Substitutions in a minibinder against a spore coat protein U domain

The target is a spore coat protein U domain-containing protein from Burkholderiales.

Target sequence: MRIRPSAFVAASSLAVLAVSTSVWADTNFTNAPNGAHYRQGSVEPVCTISGLNVSCTGTEIAGVGNTDADLVLSVSYSATVDCTNRGGKLVPVKTRITTASSNDEDTDVRNGTLFVSAINVSNPPTEQAFKDAATCPNGNWTKSMPAGSPTVSGFTYTLTFDGLNAPVVIIVFPAS

Starting binder sequence: MKEFFIKGALVPVEDKEKSEKILKLKAELEKEGKLKDFHIVDLEFDGKKFKIYQFVVEKEEDAKLIQEFLRKN

The predicted pose of the binder on its target:
């Protein structure tokens, strides 16, 4: 059965560094005030990965009364850092850094409608941040990061109404 | 130009009926050659456990069909 590593390879192939990937939402209005629905003319948010940037579209949800919501976009990045000792031995170390972006101004309730702003994460970790996160075998190794090493390894977008235990809208890009 | 569309479905782990419907949809899409890949991701919110079933397709219309199926079920 070594011939069928399909699930692992397919997920890696979607590291669409050559192309953009659109990731669609799952919406469950049981996780919202009674009567909540997308406003006429609005559509579900969609997130797009382009290089190291993750951008998600806005939307409008009517029927929410005065209930506000929290919007969180959490992006994970992975990179390889090469550890090299004085003898020229090289040990590659994979590391992962996760950032989160949320803001009270990303969502607003007016006249029973929740307005959800577009949200963008476009400030990936620096090379130094990845090096700092990497652990070489000891302090005598020199760290370097190959060009093009960083990737978006995953993200999670959640929109959660105050007082509720699960998101009304979730978008996940799998890192597995 | 390569474009991929990922459509996910968040399901509480105890909802076996919805999980079975999603896996049947997966099998149908595979048989029709529409499914490029499929992933299951474990998630937790506020102590409750969920799975996201993720369909990867190369055509937007196939993502829309999955979305409509999930809305009906």
């Amino acid at each position: 059965m070594r011939i069928r590593p399909s699930a692992f390879v397919a997920a890696s192939s979607l590291a669409v560094l050559a192309v953009s990937t659109s990731v669609w939402a799952d919406t469950n209005f049981t996780n919202a005030p009674n009567g909540a629905h997308y406003r006429q003319g609005s559509v579900e948010p969609v997130c797009t990965i382009s290089g190291l940037n993750v951008s998600c579209t806005g939307t409008e949800i009517a029927g929410v009364g005065n209930t506000d919501a929290d919007l969180v976009l959490s992006v994970s990045y992975s990179a390889t850092v090469d550890c090299t000792n004085r003898g020229g031995k090289l040990v590659p170390v994979k590391t992962r850094i996760t950032t989160a972006s949320s803001n009270d101004e990303d969502t607003d309730v007016r006249n029973g409608t929740l307005f959800v702003s577009a949200i963008n994460v476009s400030n990936p970790p620096t090379e130094q941040a990845f090096k700092d996160a990497a652990t070489c075998p000891n302090g005598n190794w020199t760290k370097s990061m190959p060009a093009g090493s960083p990737t978006v390894s995953g993200f999670t977008y959640t929109l959660t109404f105050d007082g509720l235990n699960a998101p009304v809208v979730i978008i996940v890009f799998p890192a597995s | 130009m390569k474009e991929f569309f990922i459509k996910g479905a968040l399901v509480p782990v105890e909802d076996k009926e919805k999980s079975e419907k999603i896996l049947k949809l997966k099998a149908e899409l595979e048989k029709e050659g529409k499914l490029k890949d499929f992933h299951i991701v474990d998630l937790e919110f506020d102590g409750k456990k969920f799975k996201i079933y993720q369909f990867v397709v190369e055509k937007e219309e196939d993502a829309k069909l999955i979305q409509e199926f999930l809305r009906k079920n």

Every structure and binding effect described here is a computational prediction, not a measurement.

1. Phe4Trp+Phe45Thr ranks far lower than the starting binder, which remains the working design. The binder's Phe4, on its first strand, rests against target Val19 and Thr21, while Phe45, on its second, covers target Thr158, Pro167 and Ile170. The substituted binder has no reliable placement. Tryptophan may be too bulky or threonine too small, but the two effects cannot be separated.

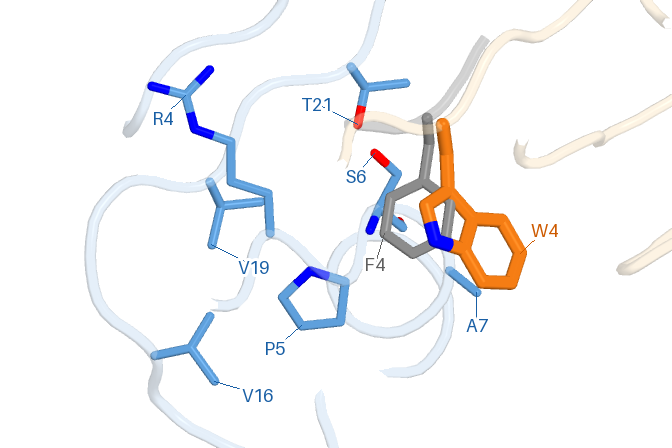
Phe4Trp near target Val19 and Thr21, with the old side chain gray, the new one orange and target residues blue. Throughout, dashed lines are the polar contacts of just the one model drawn; the description keeps to bonds found in a majority of the models.

2. With Lys2Ile+Ile6Tyr+Phe45Val, predicted affinity is much lower, and the model cannot dock the binder with confidence. Lys2, in a loop, only grazes the target, but Ile6 lies against target Thr21, Val23 and Phe173 and pairs its backbone with target Ser22 and Trp24. Tyrosine could crowd that site, and valine at 45 offers less nonpolar surface than phenylalanine.

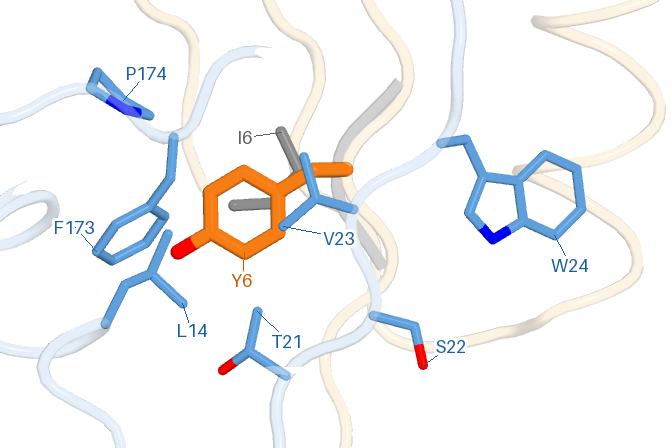
Ile6Tyr, overlaid on the earlier design's pose, near target Thr21, Val23 and Phe173.

3. Phe45Tyr+Lys64Ala+Gln67Asn also ranks far lower, with no dependable binding mode. In the working design, Lys64 and Gln67 on the second helix both lean on target Trp24, and Gln67 hydrogen-bonds to target Glu44. Shorter side chains may not reach these partners, while the added hydroxyl at 45 may suit its largely nonpolar patch poorly.

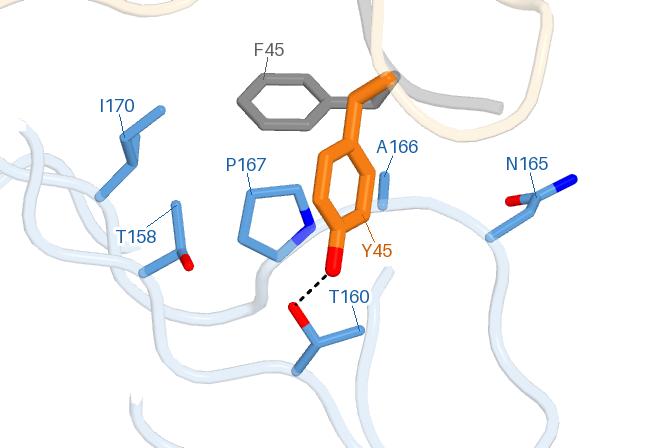
Phe45Tyr beside target Thr158, Pro167 and Ile170.

4. Predicted affinity is lower for Lys7Ile+Gly8Ser+His39Gln, whose placement is uncertain. Lys7 normally touches target Trp24 and hydrogen-bonds to the backbone of target Ala25, a bond that an isoleucine side chain cannot make. Gly8 skims the same stretch, and His39, on the second strand, sits against target Pro174. Any of the three substitutions could be responsible.

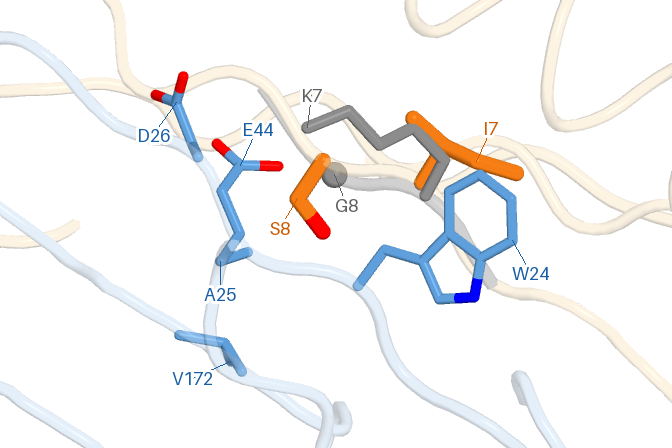
Lys7Ile and Gly8Ser near target Trp24, Ala25 and Asp26.

5. His39Leu+Val56Gly ranks much lower, and again no convincing complex emerges. Leucine replaces the ring that meets target Pro174. Val56 has no lasting contact with the target, but glycine is a poor strand former and might loosen the binder's third strand.

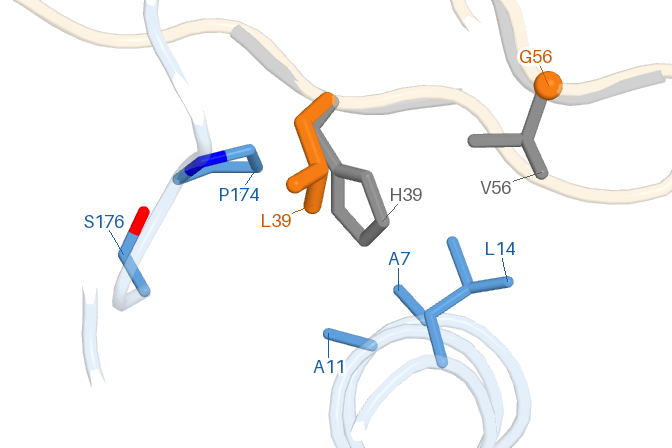
His39Leu and Val56Gly, overlaid on the earlier design's pose, with target Leu14 and Pro174.

6. Phe50Tyr gives much higher predicted affinity and becomes the working design. Phe50, on the third strand, merely brushes target Ala166, and the tyrosine makes no consistent target contact. Elsewhere, the binder's Lys7 gains a salt bridge to target Asp26. The benefit may be indirect, since the contacts at position 50 do not explain it.

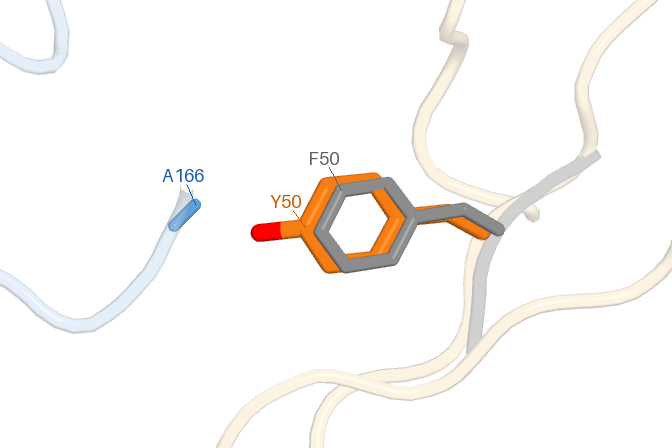
Phe50Tyr near target Ala166.

7. Phe4Glu+Asp46Asn ranks lower than the new working design. Glu4 keeps the backbone pairing with target Ser20 and Ser22 and adds a hydrogen bond to target Thr21, but loses the ring's contact with target Val19. In a binder loop, Asn46 adds hydrogen bonds to target Asn165, which Asp46 only rested against. Here, extra hydrogen bonds are not enough to improve the prediction.

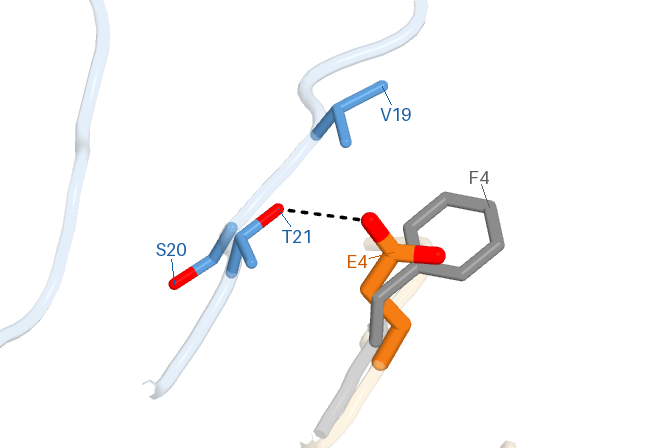
Phe4Glu beside target Val19, Ser20 and Thr21.

8. For Phe4Glu+Ile6Val+Asp46Asn, predicted affinity is far lower. Val6 retains its backbone bonds and touches target Val23, but no longer reaches target Thr21 or Phe173. Glu4 loses its pairing with target Ser20, the Lys7 salt bridge disappears, and His39 leaves target Pro174. Only Ile6Val distinguishes this design from design 7, which suggests that isoleucine's extra carbon helps seat the wider interface.

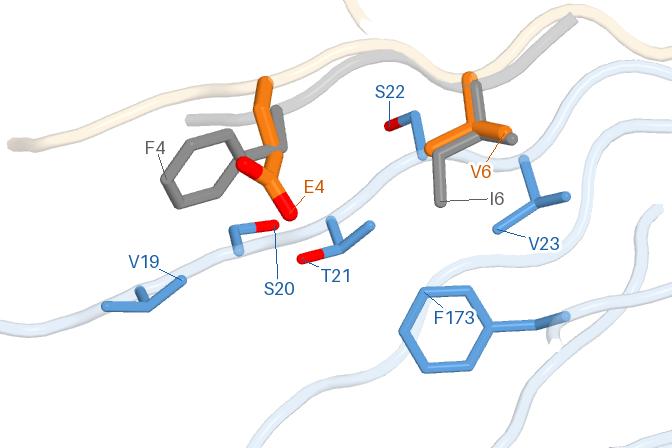
Ile6Val and Phe4Glu near target Thr21, Val23 and Phe173.

9. Phe4Glu+Lys7Ala+Ile52Phe ranks higher, and all three substitutions enter the working design. On the third strand, Phe52 spans target Asp26, Ile170 and Val172, where isoleucine reached only Val172. Glu4 again hydrogen-bonds to target Thr21, while Ala7 gives up all of lysine's contacts. On the second helix, Gln67 gains a hydrogen bond to the backbone of target Ala25, and Arg71 a salt bridge to target Glu44. Broader packing and these helix contacts plausibly outweigh the losses, though no single substitution can take the credit.

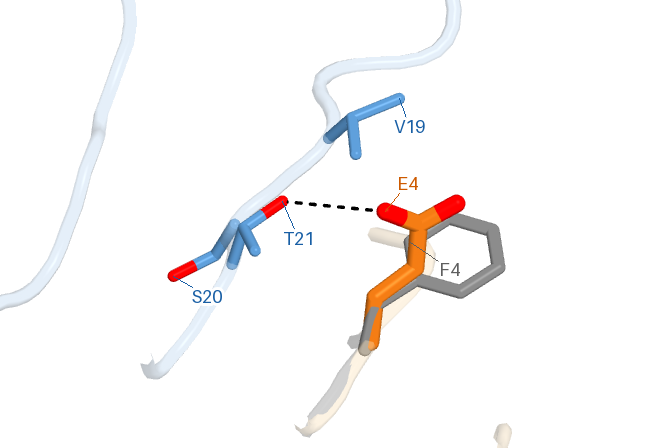
Phe4Glu with target Val19, Ser20 and Thr21.

10. Predicted affinity is lower with Asp46Ser+Glu60Leu+Arg71Ala. Ser46 adds a hydrogen bond to the backbone of target Asn165, and Leu60, on the second helix, touches target Trp24 as glutamate did. The clearest loss is the salt bridge from Arg71 to target Glu44, making it a likely but unproven cause.

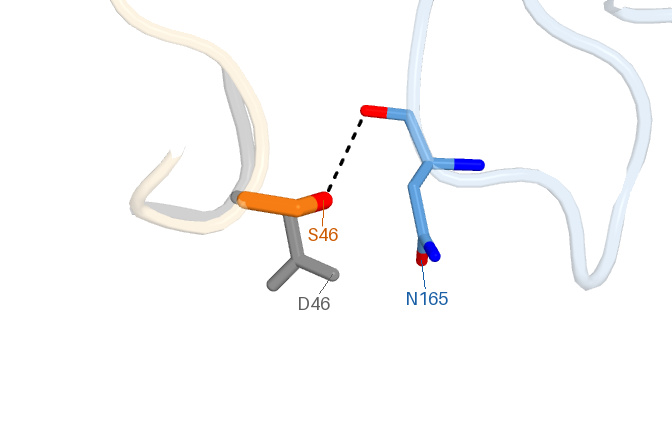
Asp46Ser beside target Asn165.

11. Glu17Asp+Phe52Gln ranks far lower. Position 17, on the first helix, has no stable target contact with either side chain. Gln52 hydrogen-bonds to target Asp26 but abandons target Ile170 and Val172. The binder's Ala9 and Leu10 gain contacts with that same aspartate, yet Leu10 leaves target Ile170 and Phe45 leaves target Thr158. New contacts around the aspartate appear to be a poor exchange for this packing.

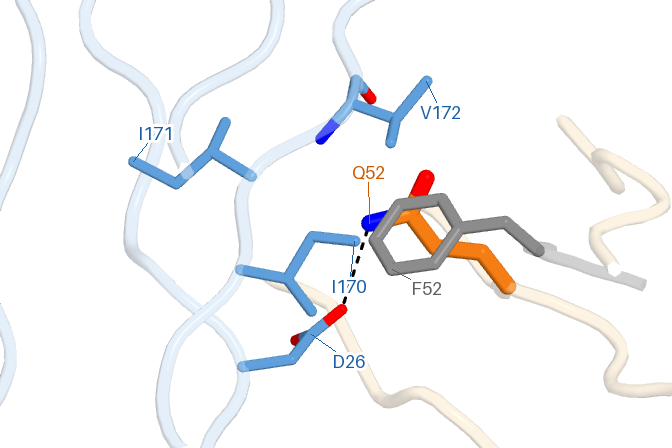
Phe52Gln near target Asp26, Ile170 and Val172.

12. With Asp46Asn+Gln54Met, predicted affinity is higher, and the pair is carried forward. Asn46 adds a hydrogen bond to target Asn165. Met54, on the third strand, loses glutamine's hydrogen bond to the backbone of target Val172 but still lies against target Val172 and Pro174, nonpolar neighbors that may suit it better. Asn46 also appears in designs that rank lower, so its own contribution is uncertain.

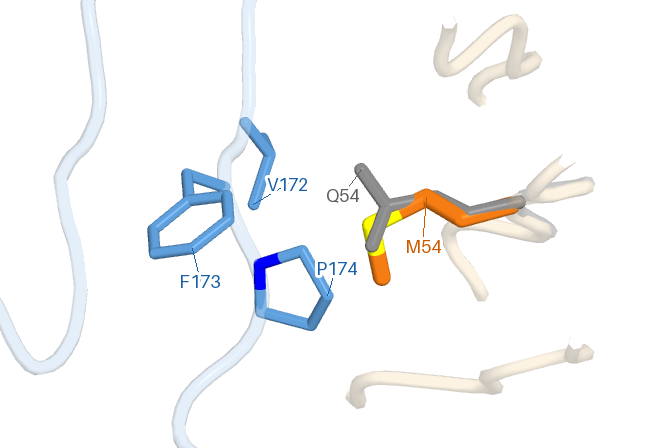
Gln54Met against target Val172 and Pro174.

13. Glu4Ser leaves predicted affinity about the same, and the working design keeps glutamate. Glu4, which by now touches target Val19 as well as Thr21, also hydrogen-bonds to that threonine. Serine drops these contacts and retains only the backbone pairing with target Ser20 and Ser22. This suggests that the backbone does most of the work at position 4.

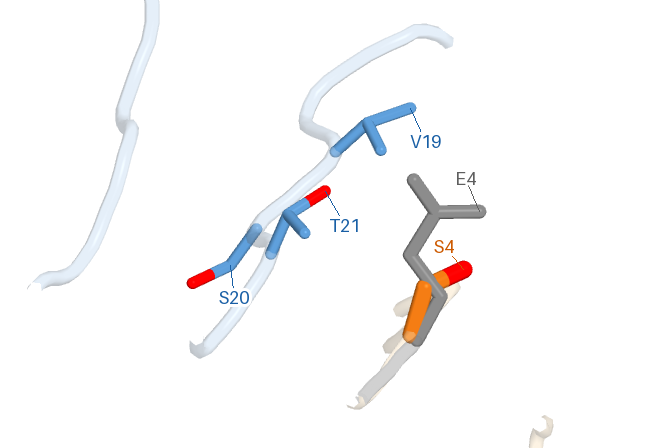
Glu4Ser near target Val19, Ser20 and Thr21.

14. Glu3Arg+Ala9Arg+Phe52His ranks about level with the working design and is not adopted. On the first strand, position 3 stays at the fringe of the interface, while Arg9 forms a salt bridge with target Asp26, which alanine only grazed. His52 holds on to target Val172 but loses target Asp26 and Ile170. The new charge pair may offset the reduced packing.

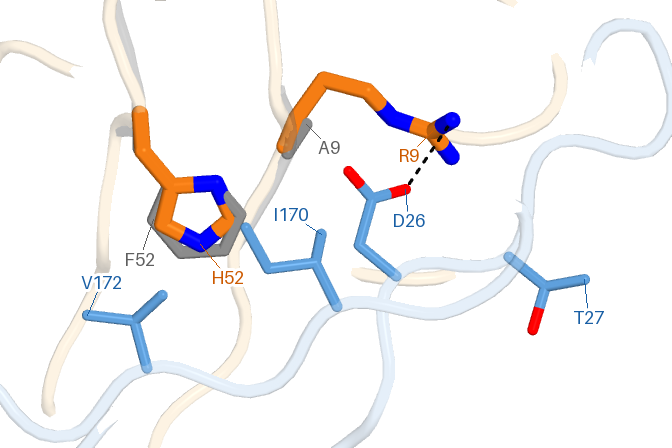
Phe52His and Ala9Arg near target Asp26, Ile170 and Val172.

15. Predicted affinity is much lower for Glu4Gln+Phe45Gln+Asn46Thr, and the binder finds no trustworthy position. The working design has Phe45 spread over target Thr158, Ala166, Pro167 and Ile170, with Asn46 hydrogen-bonded to target Asn165. Since position 4 tolerates serine, losing the ring at 45 is the stronger suspect, although Asn46Thr may contribute.

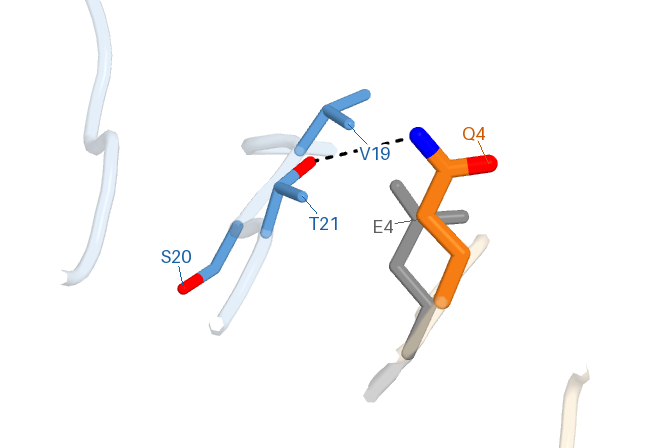
Glu4Gln near target Val19, Ser20 and Thr21.

The best overall is design 12, which carries Phe4Glu+Lys7Ala+Asp46Asn+Phe50Tyr+Ile52Phe+Gln54Met. It ranks far higher than the starting binder, and its interface is predicted with confidence.

Final binder sequence: MKEEFIAGALVPVEDKEKSEKILKLKAELEKEGKLKDFHIVDLEFNGKKYKFYMFVVEKEEDAKLIQEFLRKN

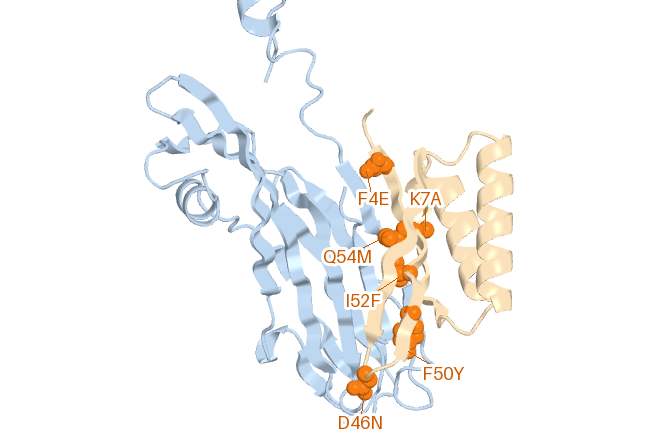
The final complex, with the target pale blue, the binder pale orange and side chains that differ from the start as orange spheres.

Against this target, the predictions favor a first strand that pairs its backbone with target Ser20, Ser22, Trp24 and Asp26. Position 4 accepts glutamate or serine, whereas position 6 favors isoleucine, which reaches target Thr21, Val23 and Phe173. The binder's Phe5, Glu60, Ala63, Lys64 and Gln67 surround target Trp24, and the long polar side chains of Gln67 and Arg71 engage target Glu44.

Along target Pro167 to Pro174, the predictions favor mostly nonpolar cover from Leu10, Phe45, Phe52 and Met54, flanked by His39 and the hydrogen-bonding Asn46. Tyrosine is favored over phenylalanine at 50, for reasons that remain unclear. They argue against shortening Ile6 or trading the packing at 52 for glutamine's hydrogen bond. Replacing Phe45, His39 or Arg71 also looks risky: every design that does so ranks lower, though always with other substitutions present.